Binder design against a PqqD family peptide modification chaperone

The target is a PqqD family peptide modification chaperone from a Candidatus Aenigmatarchaeota archaeon.

Target sequence: MLENKKPLLAKNLKIIEYVGILYATFDGERIWEIDRGTYAVMRMCDGKKTVKEIAKEIAEKIDSTVEDVLPTLERILTDLEKHKFITFL

Starting minibinder sequence: NNSSYYSIRFIDEIKDDDSRFYLALAFLIAFLYYKEEGDDEEAEEWLRVLARFVKKNVKGSPNFEKIKKIVRKYLKDDKDYLDEFLSIIA

All structures here are computed, and every binding effect is a prediction drawn from them rather than a measurement.

Could changing the binder's Leu23 to Asp give it a tighter predicted hold on the target? No, the modelled hold is far looser. Leu23, in the first helix, rests against the target's Tyr23, whereas the Asp candidate cannot be placed reliably. A charge probably suits this aromatic surface poorly. The starting design remains the parent sequence, the best so far and the basis for the next edit.

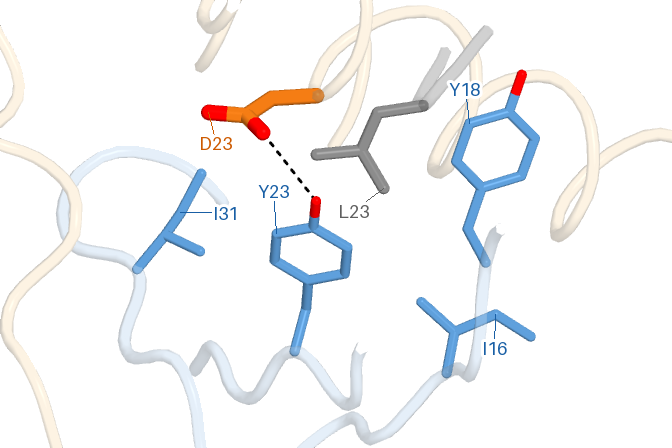
Leu23 to Asp near the target's Ile16, Tyr18, Tyr23 and Ile31, with the old side chain gray, the new one orange and target residues blue. Dashes in these pictures mark polar contacts in a single prediction; a bond that most other predictions lack is treated as absent in the text.

Do Ile8 to Glu and Val49 to His together improve or worsen predicted binding? They worsen it greatly, leaving no dependable model of the complex. In the parent sequence, Ile8 sits on a short strand and fills a largely hydrophobic target pocket of Trp32, Ile34, Thr38, Asp79, Leu80, His83 and Phe85. Val49, in the second helix, meets the target's Asp27 and Gly28. Burying Glu is likely costly, but either edit could be responsible, and both are dropped.

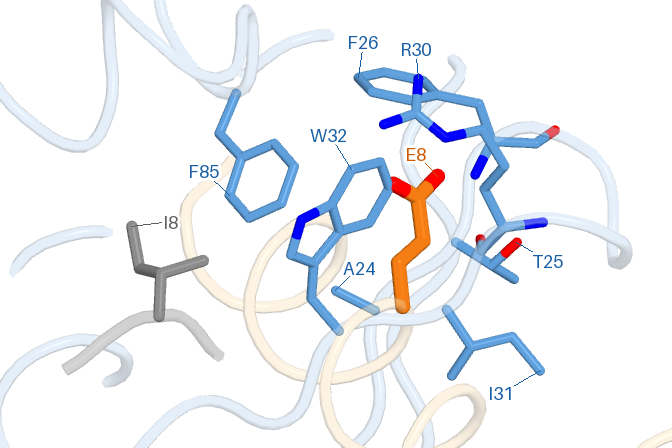
Ile8 to Glu, laid onto the earlier design's pose, with the target's Arg30, Ile31, Trp32 and Phe85.

Does combining Tyr5 to Asp with Phe10 to Tyr strengthen predicted binding? Yes, the computed binding is stronger. Loop position 5 only grazes the target's Asp35 before and after, and Tyr10 lies against the target's Arg30 and Trp32 as Phe did. The binder's Asn1 also gains contact with the target's Thr72. These small shifts do not show which edit helps, and both enter the parent sequence.

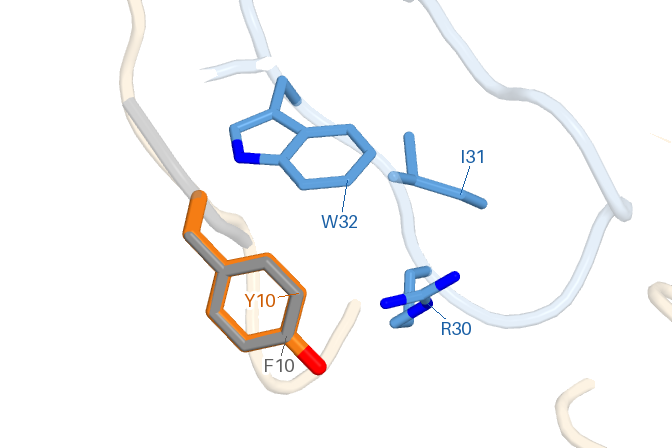
Phe10 to Tyr beside the target's Arg30, Ile31 and Trp32.

Is predicted binding lower or higher after Ser7 to Gly? It is predicted to be lower. Gly keeps the main-chain pairing with the target's Asp35 but loses a further hydrogen bond from its backbone to that residue. The binder's Tyr6 also leaves the target's Gly37 and Thr72, and Asn1 leaves Thr72. Glycine's flexibility may loosen the loop in this candidate, so Ser7 stays.

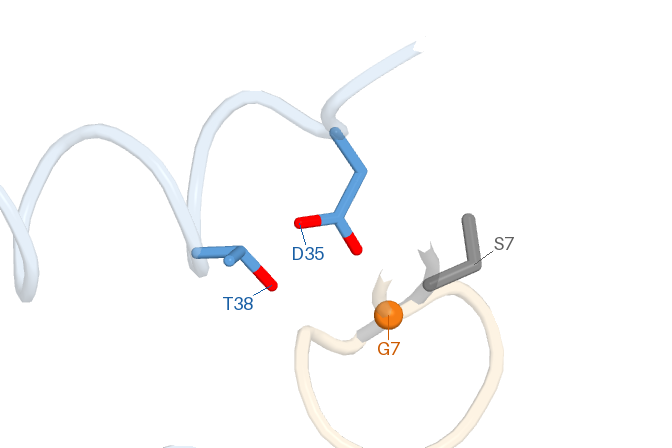
Ser7 to Gly near the target's Asp35 and Thr38.

In your view, do Ile11 to Leu, Tyr22 to Phe and Leu25 to Lys make the modelled binder stick better? No, predicted binding is much worse. Leu11, just past the strand, keeps Ile's contacts with the target's Tyr23, Ile31, Trp32 and Glu33, including a backbone hydrogen bond to Ile31. In the first helix, Phe22 still meets the target's Tyr18, which Lys25 now brushes. The contacts do not explain the decline, and the candidate is set aside.

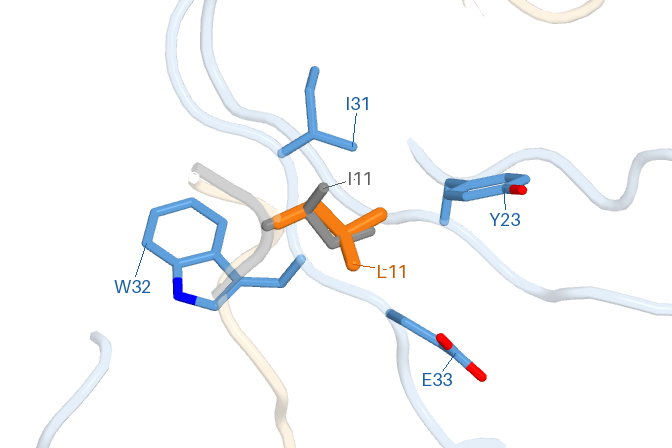
Ile11 to Leu among the target's Tyr23, Ile31, Trp32 and Glu33.

Could Ser7 to Tyr, Ile8 to Tyr and Trp46 to Glu tighten the predicted hold? No, it is far looser, and the binder's modelled position becomes uncertain. Bulky rings replace the residues that bond to the target's Asp35 and fill its pocket, while the second helix loses the Trp that covered the target's Lys14 and Ile16. Crowding or lost hydrophobic contact could each contribute. None of the edits is kept.

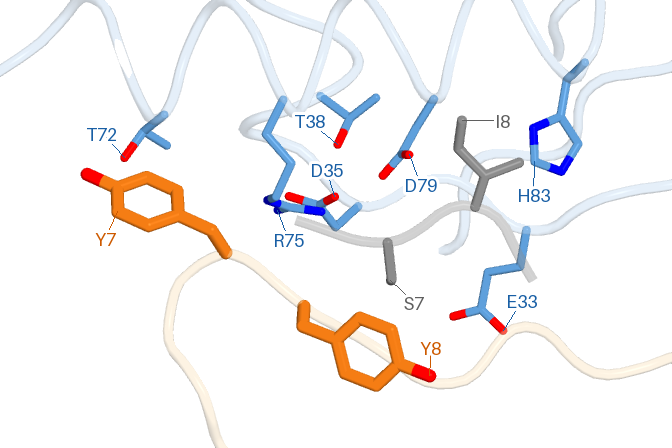
Ile8 to Tyr and Ser7 to Tyr, laid onto the earlier design's pose, near the target's Asp35, Thr38, Asp79 and His83.

Can you tell whether Ser19 to Lys, Tyr22 to Phe and Asp78 to Asn improve or worsen predicted binding? They are predicted to improve it. Ser19, in the first helix, had no lasting target contact, but the longer Lys lies along the target's Tyr23 and hydrogen bonds to it. Phe22 stays against the target's Tyr18, now joined by the binder's Leu23, while loop position 78 remains off the interface. Lys19 is a plausible contributor, though its effect is not isolated. All three edits join the parent sequence.

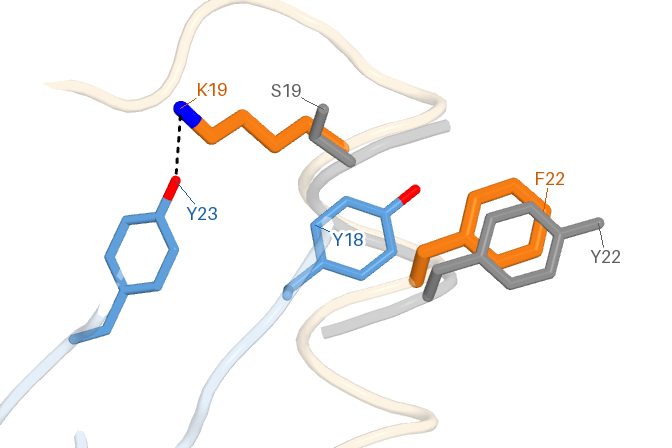
Ser19 to Lys and Tyr22 to Phe beside the target's Tyr18 and Tyr23.

Does the combination of Ile11 to Tyr, Phe22 to Met and Val49 to Ile strengthen predicted binding? No, the computed binding is much weaker. Tyr11 loses contact with the target's Glu33, Met22 still meets its Tyr18, and Ile49 extends to its Lys14 and Thr25. Despite some added contacts, Ser7 loses its main-chain pairing with the target's Asp35, and Lys19 its hydrogen bond to the target's Tyr23. The larger side chains may shift the binder out of position, and the edits are discarded.

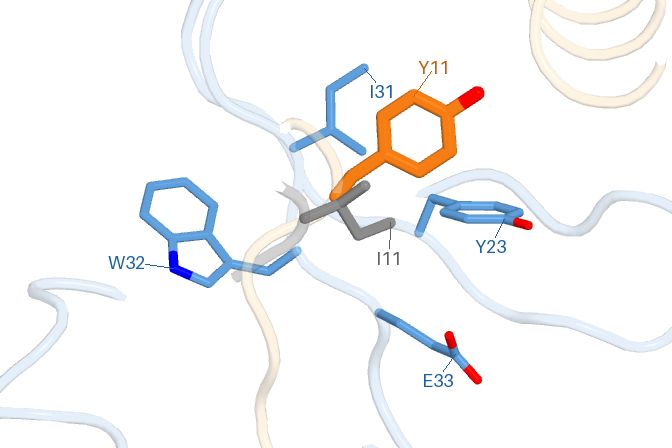
Ile11 to Tyr among the target's Tyr23, Ile31, Trp32 and Glu33.

Is predicted binding lower or higher after Asn57 to Tyr? It is predicted to be higher. From the second helix, Asn only skimmed the target's Gly28. Tyr reaches the target's Glu29, resting against it and hydrogen bonding to its backbone. A long ring with a polar tip seems well suited to this loop, and Tyr57 is carried into the parent sequence.

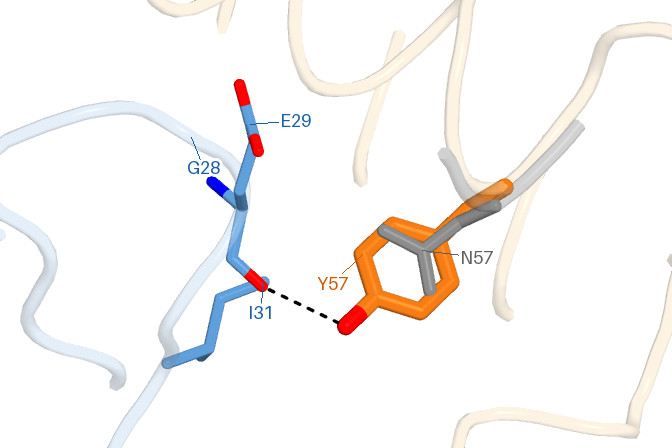
Asn57 to Tyr near the target's Gly28, Glu29 and Ile31.

Would you expect Ile11 to Leu with Leu25 to Lys to make the binder stick better? No, predicted binding is worse. Leu11 retains its partners, and Lys25 only brushes the target's Tyr18. The binder's Ala26 and Trp46 gain contacts, but Lys19 loses its hydrogen bond to the target's Tyr23, Leu23 leaves the target's Tyr18, and Phe27 leaves the target's Thr25. The first helix may sit less comfortably, and neither edit is adopted.

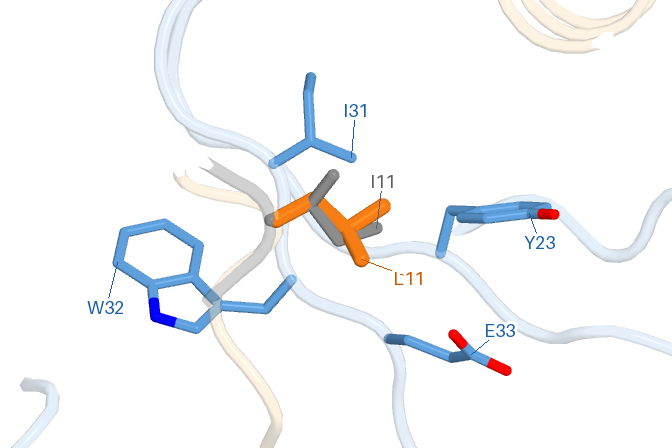
Ile11 to Leu with the target's Tyr23, Ile31, Trp32 and Glu33.

Could Ile11 to Leu with Val49 to Leu give a tighter predicted hold? No, the modelled hold is much looser. Leu11 keeps its contacts, Leu49 adds the target's Lys14 to Asp27 and Gly28, and the binder's Ser3 gains a backbone hydrogen bond to the target's Arg75. These gains do not explain the outcome, although the target's loop may leave little room for anything larger than Val. The parent sequence is unchanged.

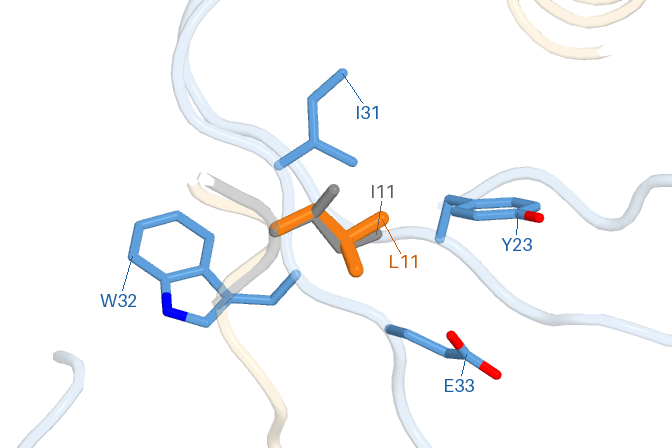
Ile11 to Leu next to the target's Tyr23, Ile31, Trp32 and Glu33.

Does Phe22 to Leu improve or worsen predicted binding? It is predicted to worsen it. Leu still touches the target's Tyr18, but the binder's Leu23 loses contact with that ring while Lys19 gains it. A flat aromatic side chain probably matches Tyr18 better than a branched aliphatic one, so Phe22 stays.

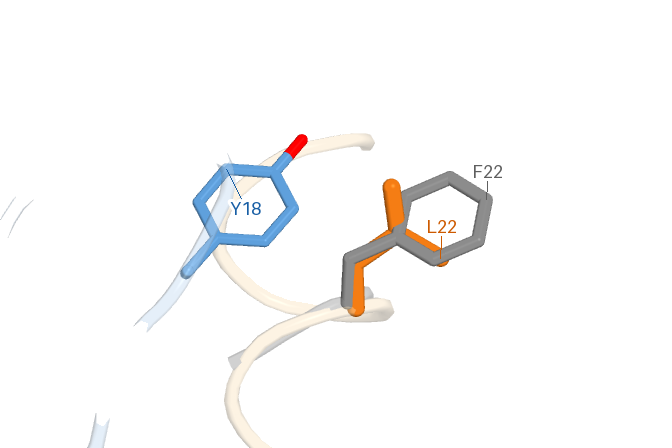
Phe22 to Leu against the target's Tyr18.

Does pairing Ser7 to Gly with Arg20 to Lys strengthen predicted binding? No, the computed binding stays about the same. Gly7 again loses the extra hydrogen bond to the target's Asp35, and Asn1 leaves the target's Thr72. This time Tyr6 keeps its contacts, and Tyr57 gains one with the target's Ile31. Position 20 makes no lasting target contact with either residue. The cost of Gly7 seems to depend on its surroundings, and the parent sequence is retained.

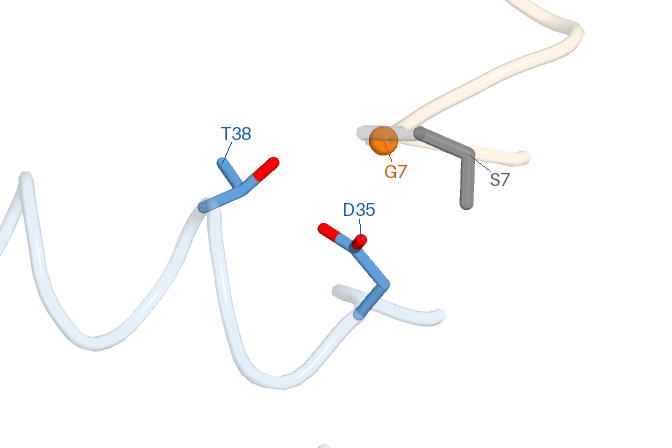
Ser7 to Gly beside the target's Asp35 and Thr38.

Is predicted binding lower or higher after Tyr6 to Ile, Ile11 to Leu and Ile29 to Ser? It is predicted to be far lower. Tyr6 lay across the target's Gly37, Thr72 and Ile76, whereas Ile only grazes its Asp35. Leu11 loses the target's Glu33, and the binder's Asn1 and Lys19 also lose contacts. Position 29 is off the interface, though Ser could unsettle the first helix. Losing the Tyr6 ring is a likely cost but is not tested alone, and the candidate is dropped.

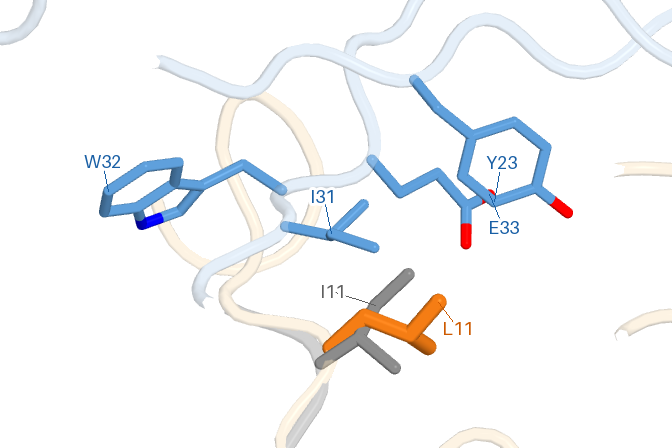
Ile11 to Leu near the target's Tyr23, Ile31, Trp32 and Glu33.

What is your view of Ile8 to Trp with Lys56 to Ser: does the modelled binder stick better? No, predicted binding is much worse. Trp8 stays at the pocket but loses the target's Trp32, suggesting a poor fit. Lys56, in the second helix, lay against the target's Glu29 and hydrogen bonded to its backbone, while the short Ser hardly reaches it. Lys19 also leaves the target's Tyr23, and Asn1 its Thr72. Either edit could account for the decline, and neither is kept.

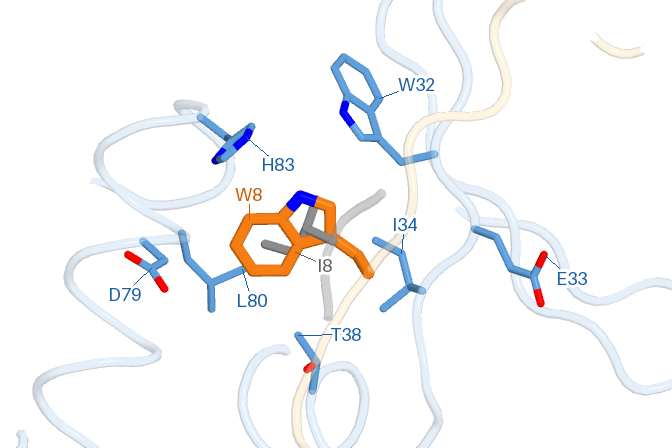
Ile8 to Trp among the target's Trp32, Ile34, Thr38, Asp79, Leu80 and His83.

Could Ile11 to Leu alone tighten the predicted hold? No, the modelled hold is looser. Leu meets the same target residues, Tyr23, Ile31 and Glu33, and keeps the backbone hydrogen bond, so the contacts offer no explanation. Ile branches closer to the backbone, which may favor an extended chain here. Ile11 stays, and this result suggests that Leu11 contributed to the earlier declines in candidates carrying it.

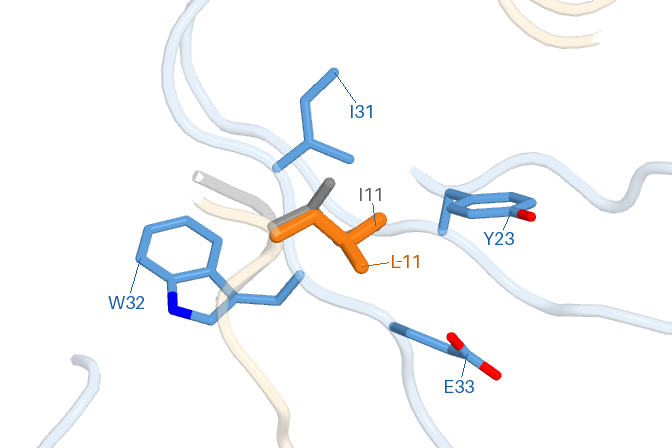
Ile11 to Leu amid the target's Tyr23, Ile31, Trp32 and Glu33.

Can you tell whether Arg9 to Trp improves or worsens predicted binding? It is predicted to worsen it greatly. Arg9, on the strand, pairs its backbone with the target's Glu33 and also forms a salt bridge with it. Trp keeps the pairing and rests against Glu33 but cannot offer a positive charge. Ile8 also loses the target's Asp79, and Arg52 its Glu29. The missing salt bridge is the likeliest cause, and Arg9 remains.

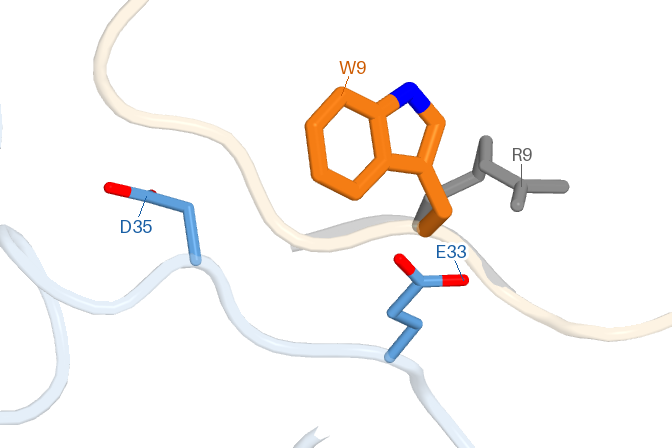
Arg9 to Trp near the target's Glu33 and Asp35.

Does combining Tyr10 to Met, Leu23 to Lys and Phe53 to Gly strengthen predicted binding? No, the computed binding is far weaker, with no trustworthy arrangement of the complex. In the parent sequence, Tyr10 covers the target's Arg30 and Trp32, Leu23 its Tyr18 and Tyr23, and Phe53 its Gly28 and Ile31. Removing two rings and adding a charge probably disrupts several patches at once, and Gly may destabilize the second helix. All three edits are discarded.

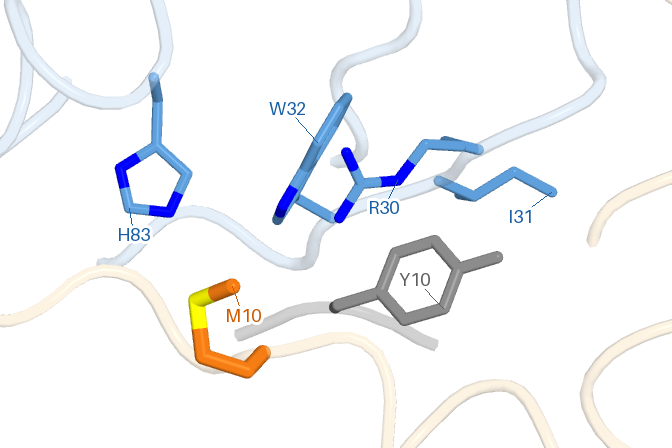
Tyr10 to Met with the target's Arg30, Ile31, Trp32 and His83.

Is predicted binding lower or higher after Tyr10 to Val and Lys19 to Tyr? It is predicted to be much lower. Val10 still meets the target's Arg30 and Trp32, and Tyr19 preserves the contact and hydrogen bond with the target's Tyr23. Elsewhere, Ala26 gains the target's Tyr18 as Leu23 loses it, while Asn1 and Ile8 each give up a contact. Val may cover Arg30 and Trp32 less well than a ring, but the edits cannot be separated, and neither is adopted.

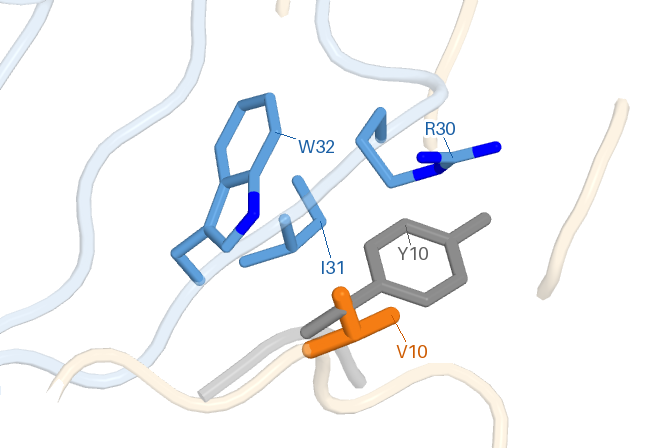
Tyr10 to Val beside the target's Arg30, Ile31 and Trp32.

The best design carries Tyr5 to Asp, Phe10 to Tyr, Ser19 to Lys, Tyr22 to Phe, Asn57 to Tyr and Asp78 to Asn. Its interface is modelled with confidence, and it is predicted to bind far better than the starting design.

Final sequence: NNSSDYSIRYIDEIKDDDKRFFLALAFLIAFLYYKEEGDDEEAEEWLRVLARFVKKYVKGSPNFEKIKKIVRKYLKDNKDYLDEFLSIIA

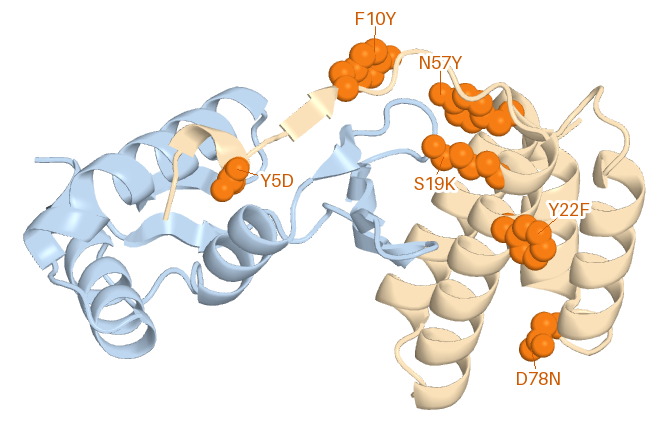
The whole final complex, with the target pale blue, the binder pale orange and side chains that differ from the start shown as orange spheres.

Against this target, the predictions favor a short binder strand whose backbone pairs with the target's Ile31, Glu33 and Asp35. Along it, they favor Ile8 in the hydrophobic pocket, a positive Arg9 opposite the target's Glu33, an aromatic residue at position 10 over the target's Arg30 and Trp32, and Ile rather than Leu at position 11. Just before the strand, the better designs keep Tyr6 and Ser7.

From the first helix, the predictions favor an aromatic residue at position 22 and a hydrophobic Leu23 against the target's Tyr18 and Tyr23, with Lys19 a plausible helper. From the second, they favor Tyr57 reaching the backbone of the target's Glu29. The best design also keeps Trp46, a compact Val49, Phe53 and Lys56, though these were only changed alongside other positions.

The predictions argue against a charge at binder position 23, giving up the Arg9 salt bridge and, less certainly, charged or bulky residues at position 8 or larger ones at position 49. They also warn against assuming that a similar side chain, or an added contact, preserves the fit.